Target: HMA domain-containing protein from Bifidobacteriaceae, possibly one domain of a longer chain: MNTATLKLDTLTCPSCMLKIEAAARNVPGVDQDTVHVSFANSKVTFRFDEDLTDAQTVAHAIEKVGYPVLSTRTAAQR
Starting nanobody, numbered sequentially along the chain shown: QVQLQESGGGLVQAGGSLRLSCTVSGRTGSNFAMGWFRQAAGKGREFVAAMRWSGDRTYHTDSVKGRFTISKDSAKNTMYLQMNSLKPEDTAVYYCAHWERRYSGGYPGFHFNWGQGTQVTVSS

In silico complex, binder last:
Amino acid sequence: MNTATLKLDTLTCPSCMLKIEAAARNVPGVDQDTVHVSFANSKVTFRFDEDLTDAQTVAHAIEKVGYPVLSTRTAAQR
Amino acid sequence: QVQLQESGGGLVQAGGSLRLSCTVSGRTGSNFAMGWFRQAAGKGREFVAAMRWSGDRTYHTDSVKGRFTISKDSAKNTMYLQMNSLKPEDTAVYYCAHWERRYSGGYPGFHFNWGQGTQVTVSS
């Protein structure tokens, strides 16, 4: 599995965290227990199976619920 | 070019079981995934379960863990979803999905193919 970090446009409301988490958890291959949204840093982190998905797929899902993704970063999980 | 045909939906009482089937045909790559999504009336399409076709790893959304099991029969090119302990909340149209990595414009991405769906209705 790999880890992804997505940088979002500045988050302005607490309810958006739940929508962002739900969008990420809805992508097959995301480890649902690892999805974390940092309100203060406007970042989302999660582990995922690179054979089923990628950071861009999750970013697209988050953008579809109204939250622009400014950049993505992935790293191999140790 | 990939064709997916679902079957096995129907009406069942709460606590009951159903098994969905999805037969894949047409041209597939060597590394693809398959899975099940569902859409309840008035809701968005929700991930249920997925697996990589060449391997043993399976994924289930939290609300179905311990109740639903995805599996395959490679000889029949068929994926299954065994649904046990069904609840009224599981009522939805269930879609078979097939996807594989594609490189478009130099970027990796996933291309999805979808079945037409099969209705599952769980009465209380």
Nothing here has been measured in a lab: the structures are computed, and each effect is called from how a structure prediction model scores the interface.

Trial 1 is Y59V, in the binder's CDR2. Scoring of Y59V against the target places it below the starting design, a plain predicted loss. Y59 packs on the target's M1, D49 and L52 and also hydrogen-bonds to D49. V59 keeps only the L52 contact, although the binder's R52 picks up a hydrogen bond to the backbone of D51. The likely reason is that valine is smaller and has no polar group to offer D49. The starting design stays the current lead.

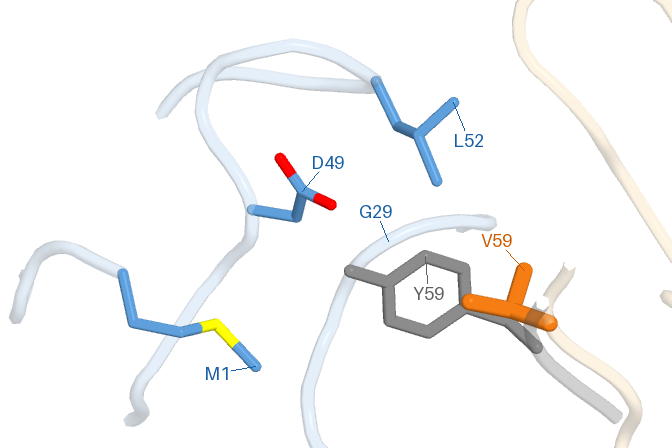
Close-up of Y59V, with the old side chain in gray, the new one in orange and target residues M1, G29, D49 and L52 in blue. These views use one predicted model apiece and draw its polar contacts as dashes; the text follows the consensus of the predictions, so the two can differ.

Trial 2 is F110R, in CDR3. With F110R, binding comes out plainly weaker than for the current lead, as predicted. F110 lies against target residues D51, L52, T53 and D54, and R110 makes no lasting contact with any of them. New contacts appear elsewhere: the binder's D62 packs on Q32, K65 forms a salt bridge with D33, and Y107 packs on H60. These don't seem to make up for the lost aromatic packing. The lead is unchanged.

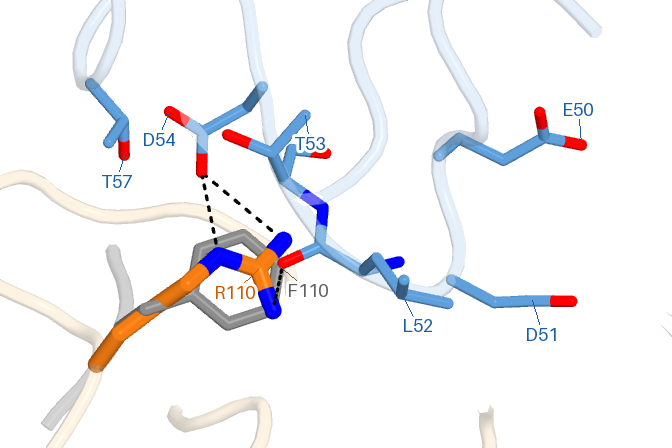
Close-up of F110R with target residues E50, D51, L52, T53, D54 and T57.

Trial 3 returns to CDR2 with Y59K. Bottom line on Y59K: much poorer predicted binding. The tyrosine it replaces touches M1, D49 and L52 and hydrogen-bonds to D49. A lysine could in principle pair with the acidic D49, but the model doesn't settle on a reliable placement for this variant, so there are no new contacts to read and the size of the drop stays unexplained. Y59 is kept.

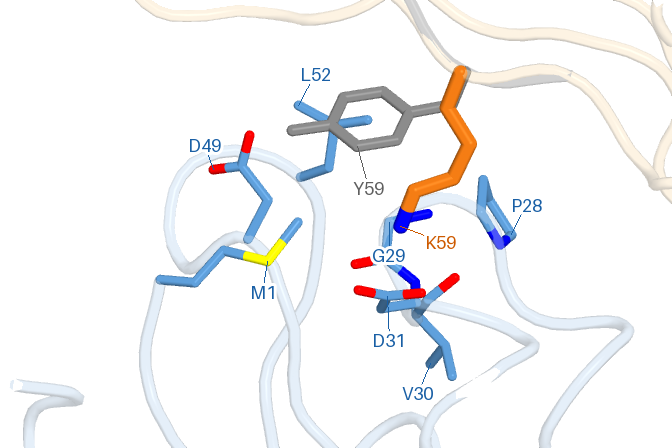
Close-up of Y59K, the variant laid onto the earlier design's pose, with target residues M1, P28, G29, V30, D31, D49 and L52.

Trial 4 puts an acid at the same position, Y59D. Following Y59D, the target is predicted to be bound far worse than by the current lead. Again the modelled placement is too uncertain to say what D59 touches. What is certain is that the substitution removes an aromatic ring and brings a negative charge to a spot where Y59 contacts the target's own acid, D49. Repulsion between like charges is a reasonable inference. The lead still carries Y59.

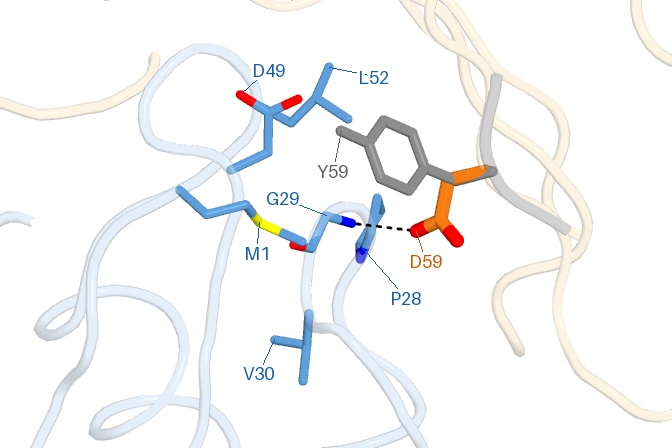
Close-up of Y59D with target residues M1, P28, G29, V30, D49 and L52.

Trial 5 is F110L, a swap of one greasy side chain for another in CDR3. F110L likely disfavors complex formation, and by a large predicted margin. F110 packs on the target's D51, L52, T53 and D54. No trustworthy pose comes back for L110, so its contacts can't be compared. Leucine is still hydrophobic but lacks the flat aromatic ring, which may be what this patch misses. F110 stays.

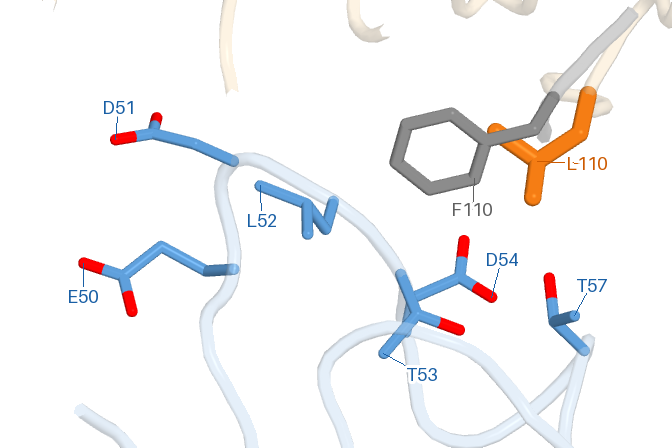
Close-up of F110L, the variant laid onto the earlier design's pose, with target residues E50, D51, L52, T53, D54 and T57.

Trial 6 tries the branched relative, F110I. The predicted outcome of F110I for engagement of the target is a large loss. The same four contacts, D51 through D54, are at stake, and once more the model is unsure where the variant sits. Isoleucine, like leucine, is greasy without being aromatic, so the same tentative reading applies. The lead does not change.

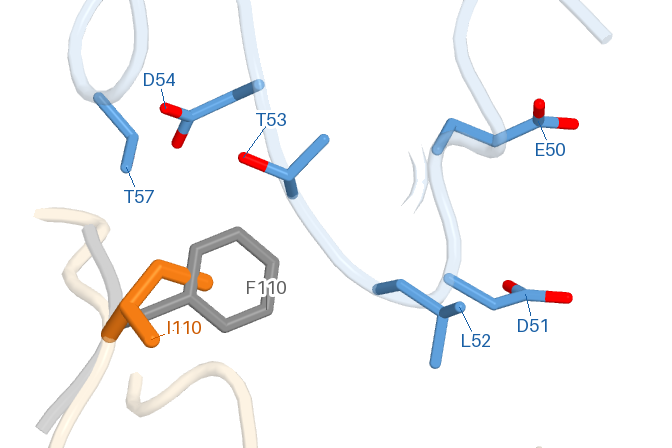
Close-up of F110I with target residues E50, D51, L52, T53, D54 and T57.

Trial 7 is Y59F, which removes only the tyrosine's hydroxyl. Scoring of Y59F against the target places it below the current lead, a plain predicted drop. F59 still packs on D49 and L52 and reaches G29 instead of M1, but the hydrogen bond to D49 is gone. Since the ring is retained, the loss of that polar contact is the likeliest reason. Y59 is kept.

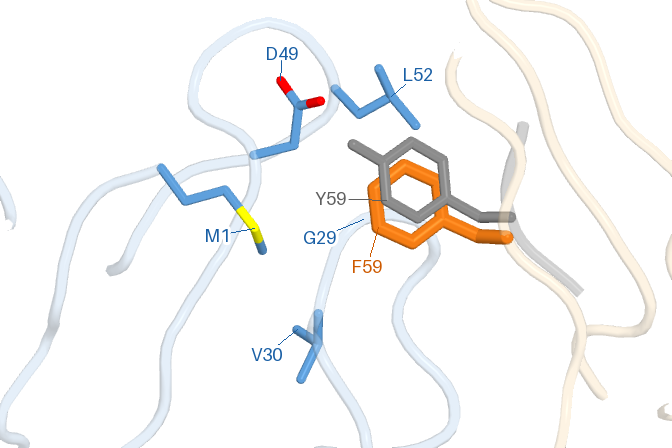
Close-up of Y59F with target residues M1, G29, V30, D49 and L52.

Trial 8 is R101T, in CDR3. With R101T, binding comes out far weaker than for the current lead, in the model's estimate. R101's side chain hydrogen-bonds to the backbone of the target's E50 and forms a salt bridge with D54. Threonine is short and uncharged, so it can't replace that salt bridge. The variant's own placement is unreliable, so the rest of its contacts remain unknown. R101 stays.

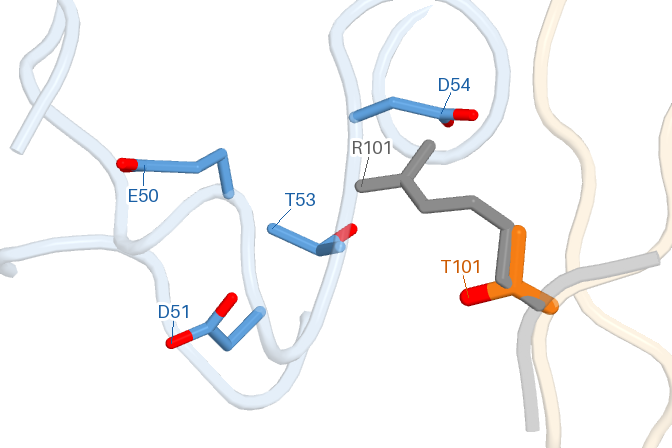
Close-up of R101T with target residues E50, D51, T53 and D54.

Trial 9 is F112Y, late in CDR3. Bottom line on F112Y: improved predicted binding, by a plain margin. F112 has no lasting contact with the target, and Y112 makes only a marginal one, with P28. Elsewhere, the binder's R57 gains a salt bridge with D51. That pairing of opposite charges may help, but how a change at 112 would bring it about isn't visible in the contacts. F112Y is carried forward, and the current lead is now the start plus F112Y.

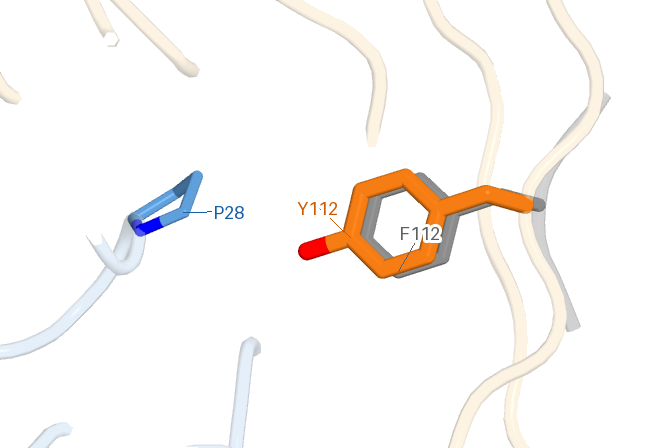
Close-up of F112Y with target residue P28.

Trial 10 is F110Y, made on that new lead. Following F110Y, the target is predicted to be bound far worse than by the current lead. Y110 still packs on L52, T53 and D54 and adds a side-chain hydrogen bond to the backbone of T53, while the packing on D51 disappears. On paper that is a modest trade, so the contacts don't account for so large a drop. One possibility is that the added polar hydroxyl is poorly tolerated here. F110 stays.

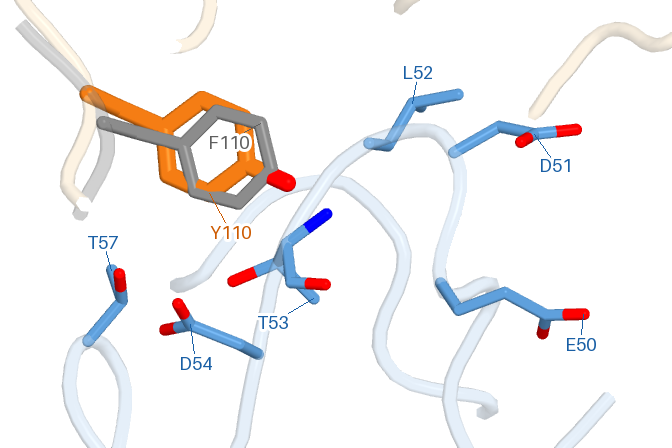
Close-up of F110Y with target residues E50, D51, L52, T53, D54 and T57.

Trial 11 is Y59R. Y59R likely leaves complex formation about unaffected, according to the prediction. The route is different, though, because the whole pose shifts. Y59's packing on D49 and L52 and its hydrogen bond to D49 give way to salt bridges from R59 to D49 and D51. The binder's F47 now packs on L52, Y107 on H60 and P108 on Q56, while the backbone hydrogen bonds from R45 and F47 to N26 are lost, as is F47's packing on N26. The new charge pairs probably offset what goes missing. With no gain, Y59R isn't adopted.

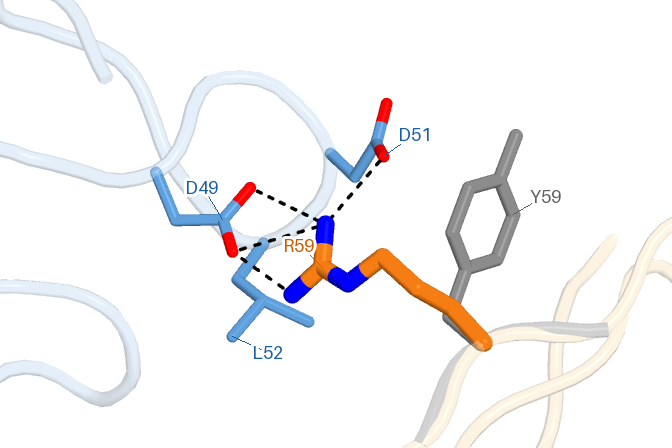
Close-up of Y59R, the old binder laid onto the new pose, with target residues D49, D51 and L52.

Trial 12 is R52F, in CDR2. The predicted outcome of R52F for engagement of the target is a plain improvement. R52 packs on D51 and L52 and has a salt bridge with D51. F52 keeps both packing contacts and gives up the salt bridge. Meanwhile the binder's A33 comes to pack on L52 and R57 on D51. An aromatic ring suits the greasy L52, and that probably outweighs the lost charge pair. R52F is carried forward, so the current lead now holds F112Y/R52F.

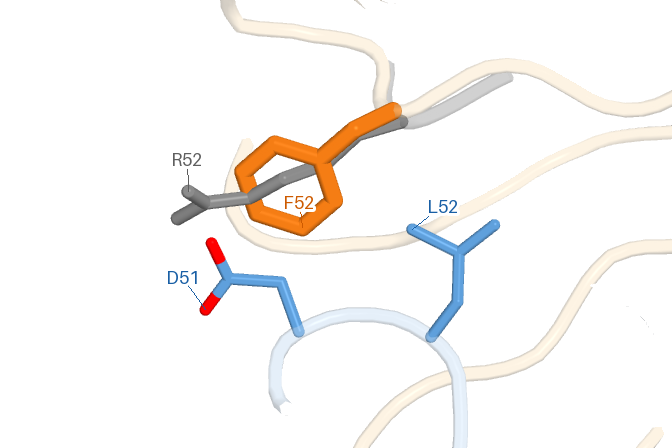
Close-up of R52F with target residues D51 and L52.

Trial 13 repeats Y59K on this lead. Scoring of Y59K against the target places it about level with the current lead, again only as a prediction. This time there is a pose to read, and it has shifted. K59 forms salt bridges with D49 and D51, W99 hydrogen-bonds to the backbone of D51, R101 pairs with D54, and F47 packs on L52. In exchange, Y59's contacts with M1 and L52, A33's packing on L52 and the backbone hydrogen bonds from R45 and F47 to N26 are lost. Attraction to the two acids plausibly balances those losses. Y59 remains in the lead.

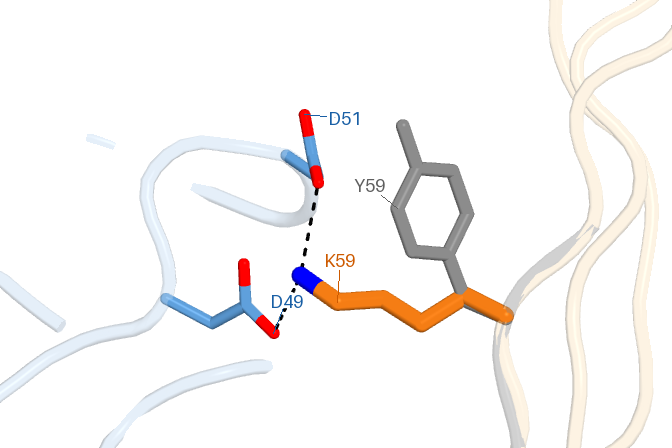
Close-up of Y59K, the old binder laid onto the new pose, with target residues D49 and D51.

Trial 14 is A33T, in CDR1. With A33T, binding comes out far weaker than for the current lead, by the model's reckoning. T33 still packs on L52, as A33 does, but the binder's W99 loses its own packing there. Y59 gains contact with G29 and R101 a salt bridge with D54, without rescuing the score. Threonine is bulkier and more polar than alanine, which may disturb this greasy spot. A33 is kept.

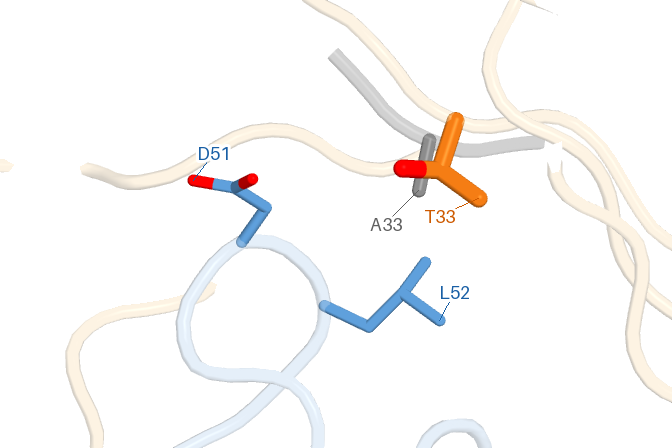
Close-up of A33T with target residues D51 and L52.

Trial 15 is Y107A, in CDR3. Bottom line on Y107A: predicted binding about unaffected. Neither Y107 in the current lead nor A107 has a lasting contact with the target, so a neutral result fits. The substitution isn't carried forward.

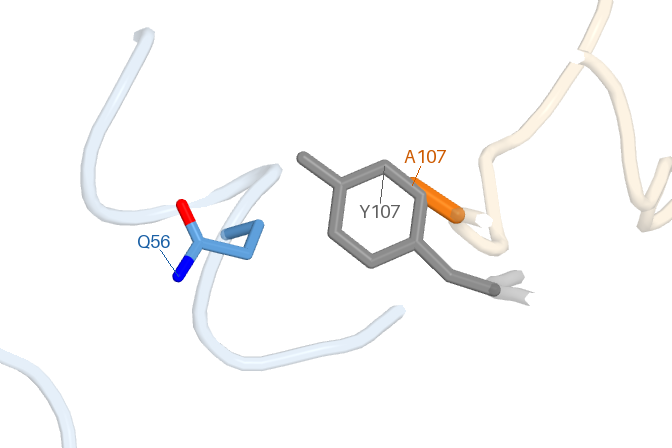
Close-up of Y107A with target residue Q56.

Trial 16 tests F110Y once more, now with R52F also in place. Following F110Y, the target is predicted to be bound far worse than by the current lead. F110 packs on D51, L52, T53 and D54, and this time the tyrosine variant has no dependable pose. The large drop matches the earlier attempt, so the new background doesn't make tyrosine acceptable. F110 stays.

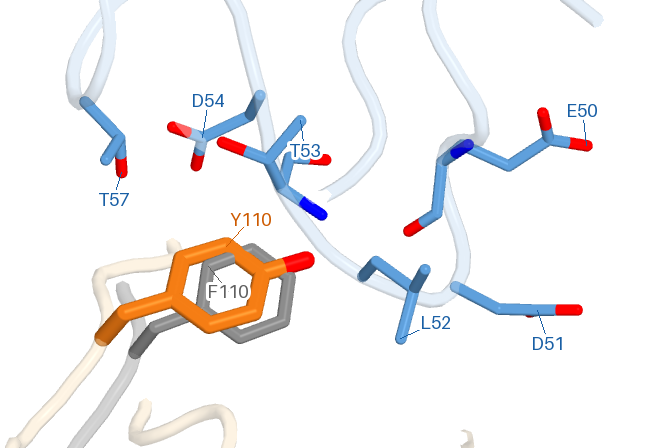
Close-up of F110Y with target residues E50, D51, L52, T53, D54 and T57.

The best design overall is therefore the start plus F112Y/R52F, predicted to be far better than the start, with moderate confidence in its interface: QVQLQESGGGLVQAGGSLRLSCTVSGRTGSNFAMGWFRQAAGKGREFVAAMFWSGDRTYHTDSVKGRFTISKDSAKNTMYLQMNSLKPEDTAVYYCAHWERRYSGGYPGFHYNWGQGTQVTVSS

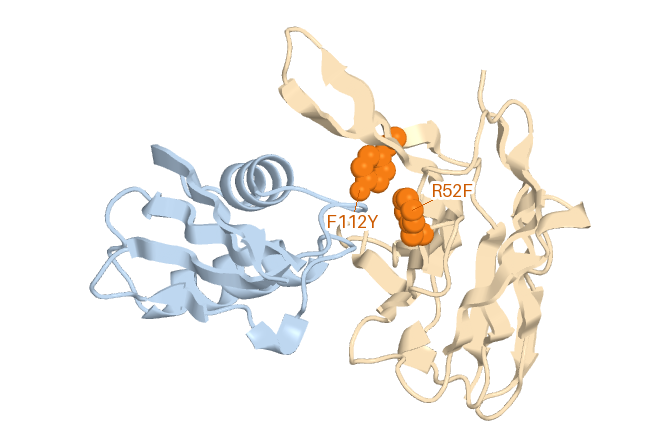
The whole final complex, with the target in pale blue, the binder in pale orange and the side chains that differ from the start as orange spheres.

What the predictions favor is a binder that covers L52 with greasy, mostly aromatic side chains and answers the acids around it (D49, D51, D54) with positive charge or hydrogen bonds. Position 110 is the strictest: it wants phenylalanine, and arginine, leucine, isoleucine and tyrosine all score worse. Position 59 wants tyrosine, which combines a ring with a hydrogen bond to D49. Valine and phenylalanine lose ground there, and aspartate loses much more. Arginine and lysine can match tyrosine in later backgrounds, with a shifted pose, but lysine does badly in the starting one, so basic residues there depend on context.

Position 52 favors phenylalanine over arginine, at least with F112Y present and R57 near D51. Position 101 seems to need its long, positive arginine, and position 33 a small alanine, though each rests on a single substitution. Tyrosine at 112 helps for reasons the contacts leave open, and 107 looks free to vary. W99, which packs on P28 and L52, and F37 and F47, which pack on P28, look worth keeping, but none was tested. The things to avoid are an acid at 59, any of the tried replacements for F110, and extra bulk at 33.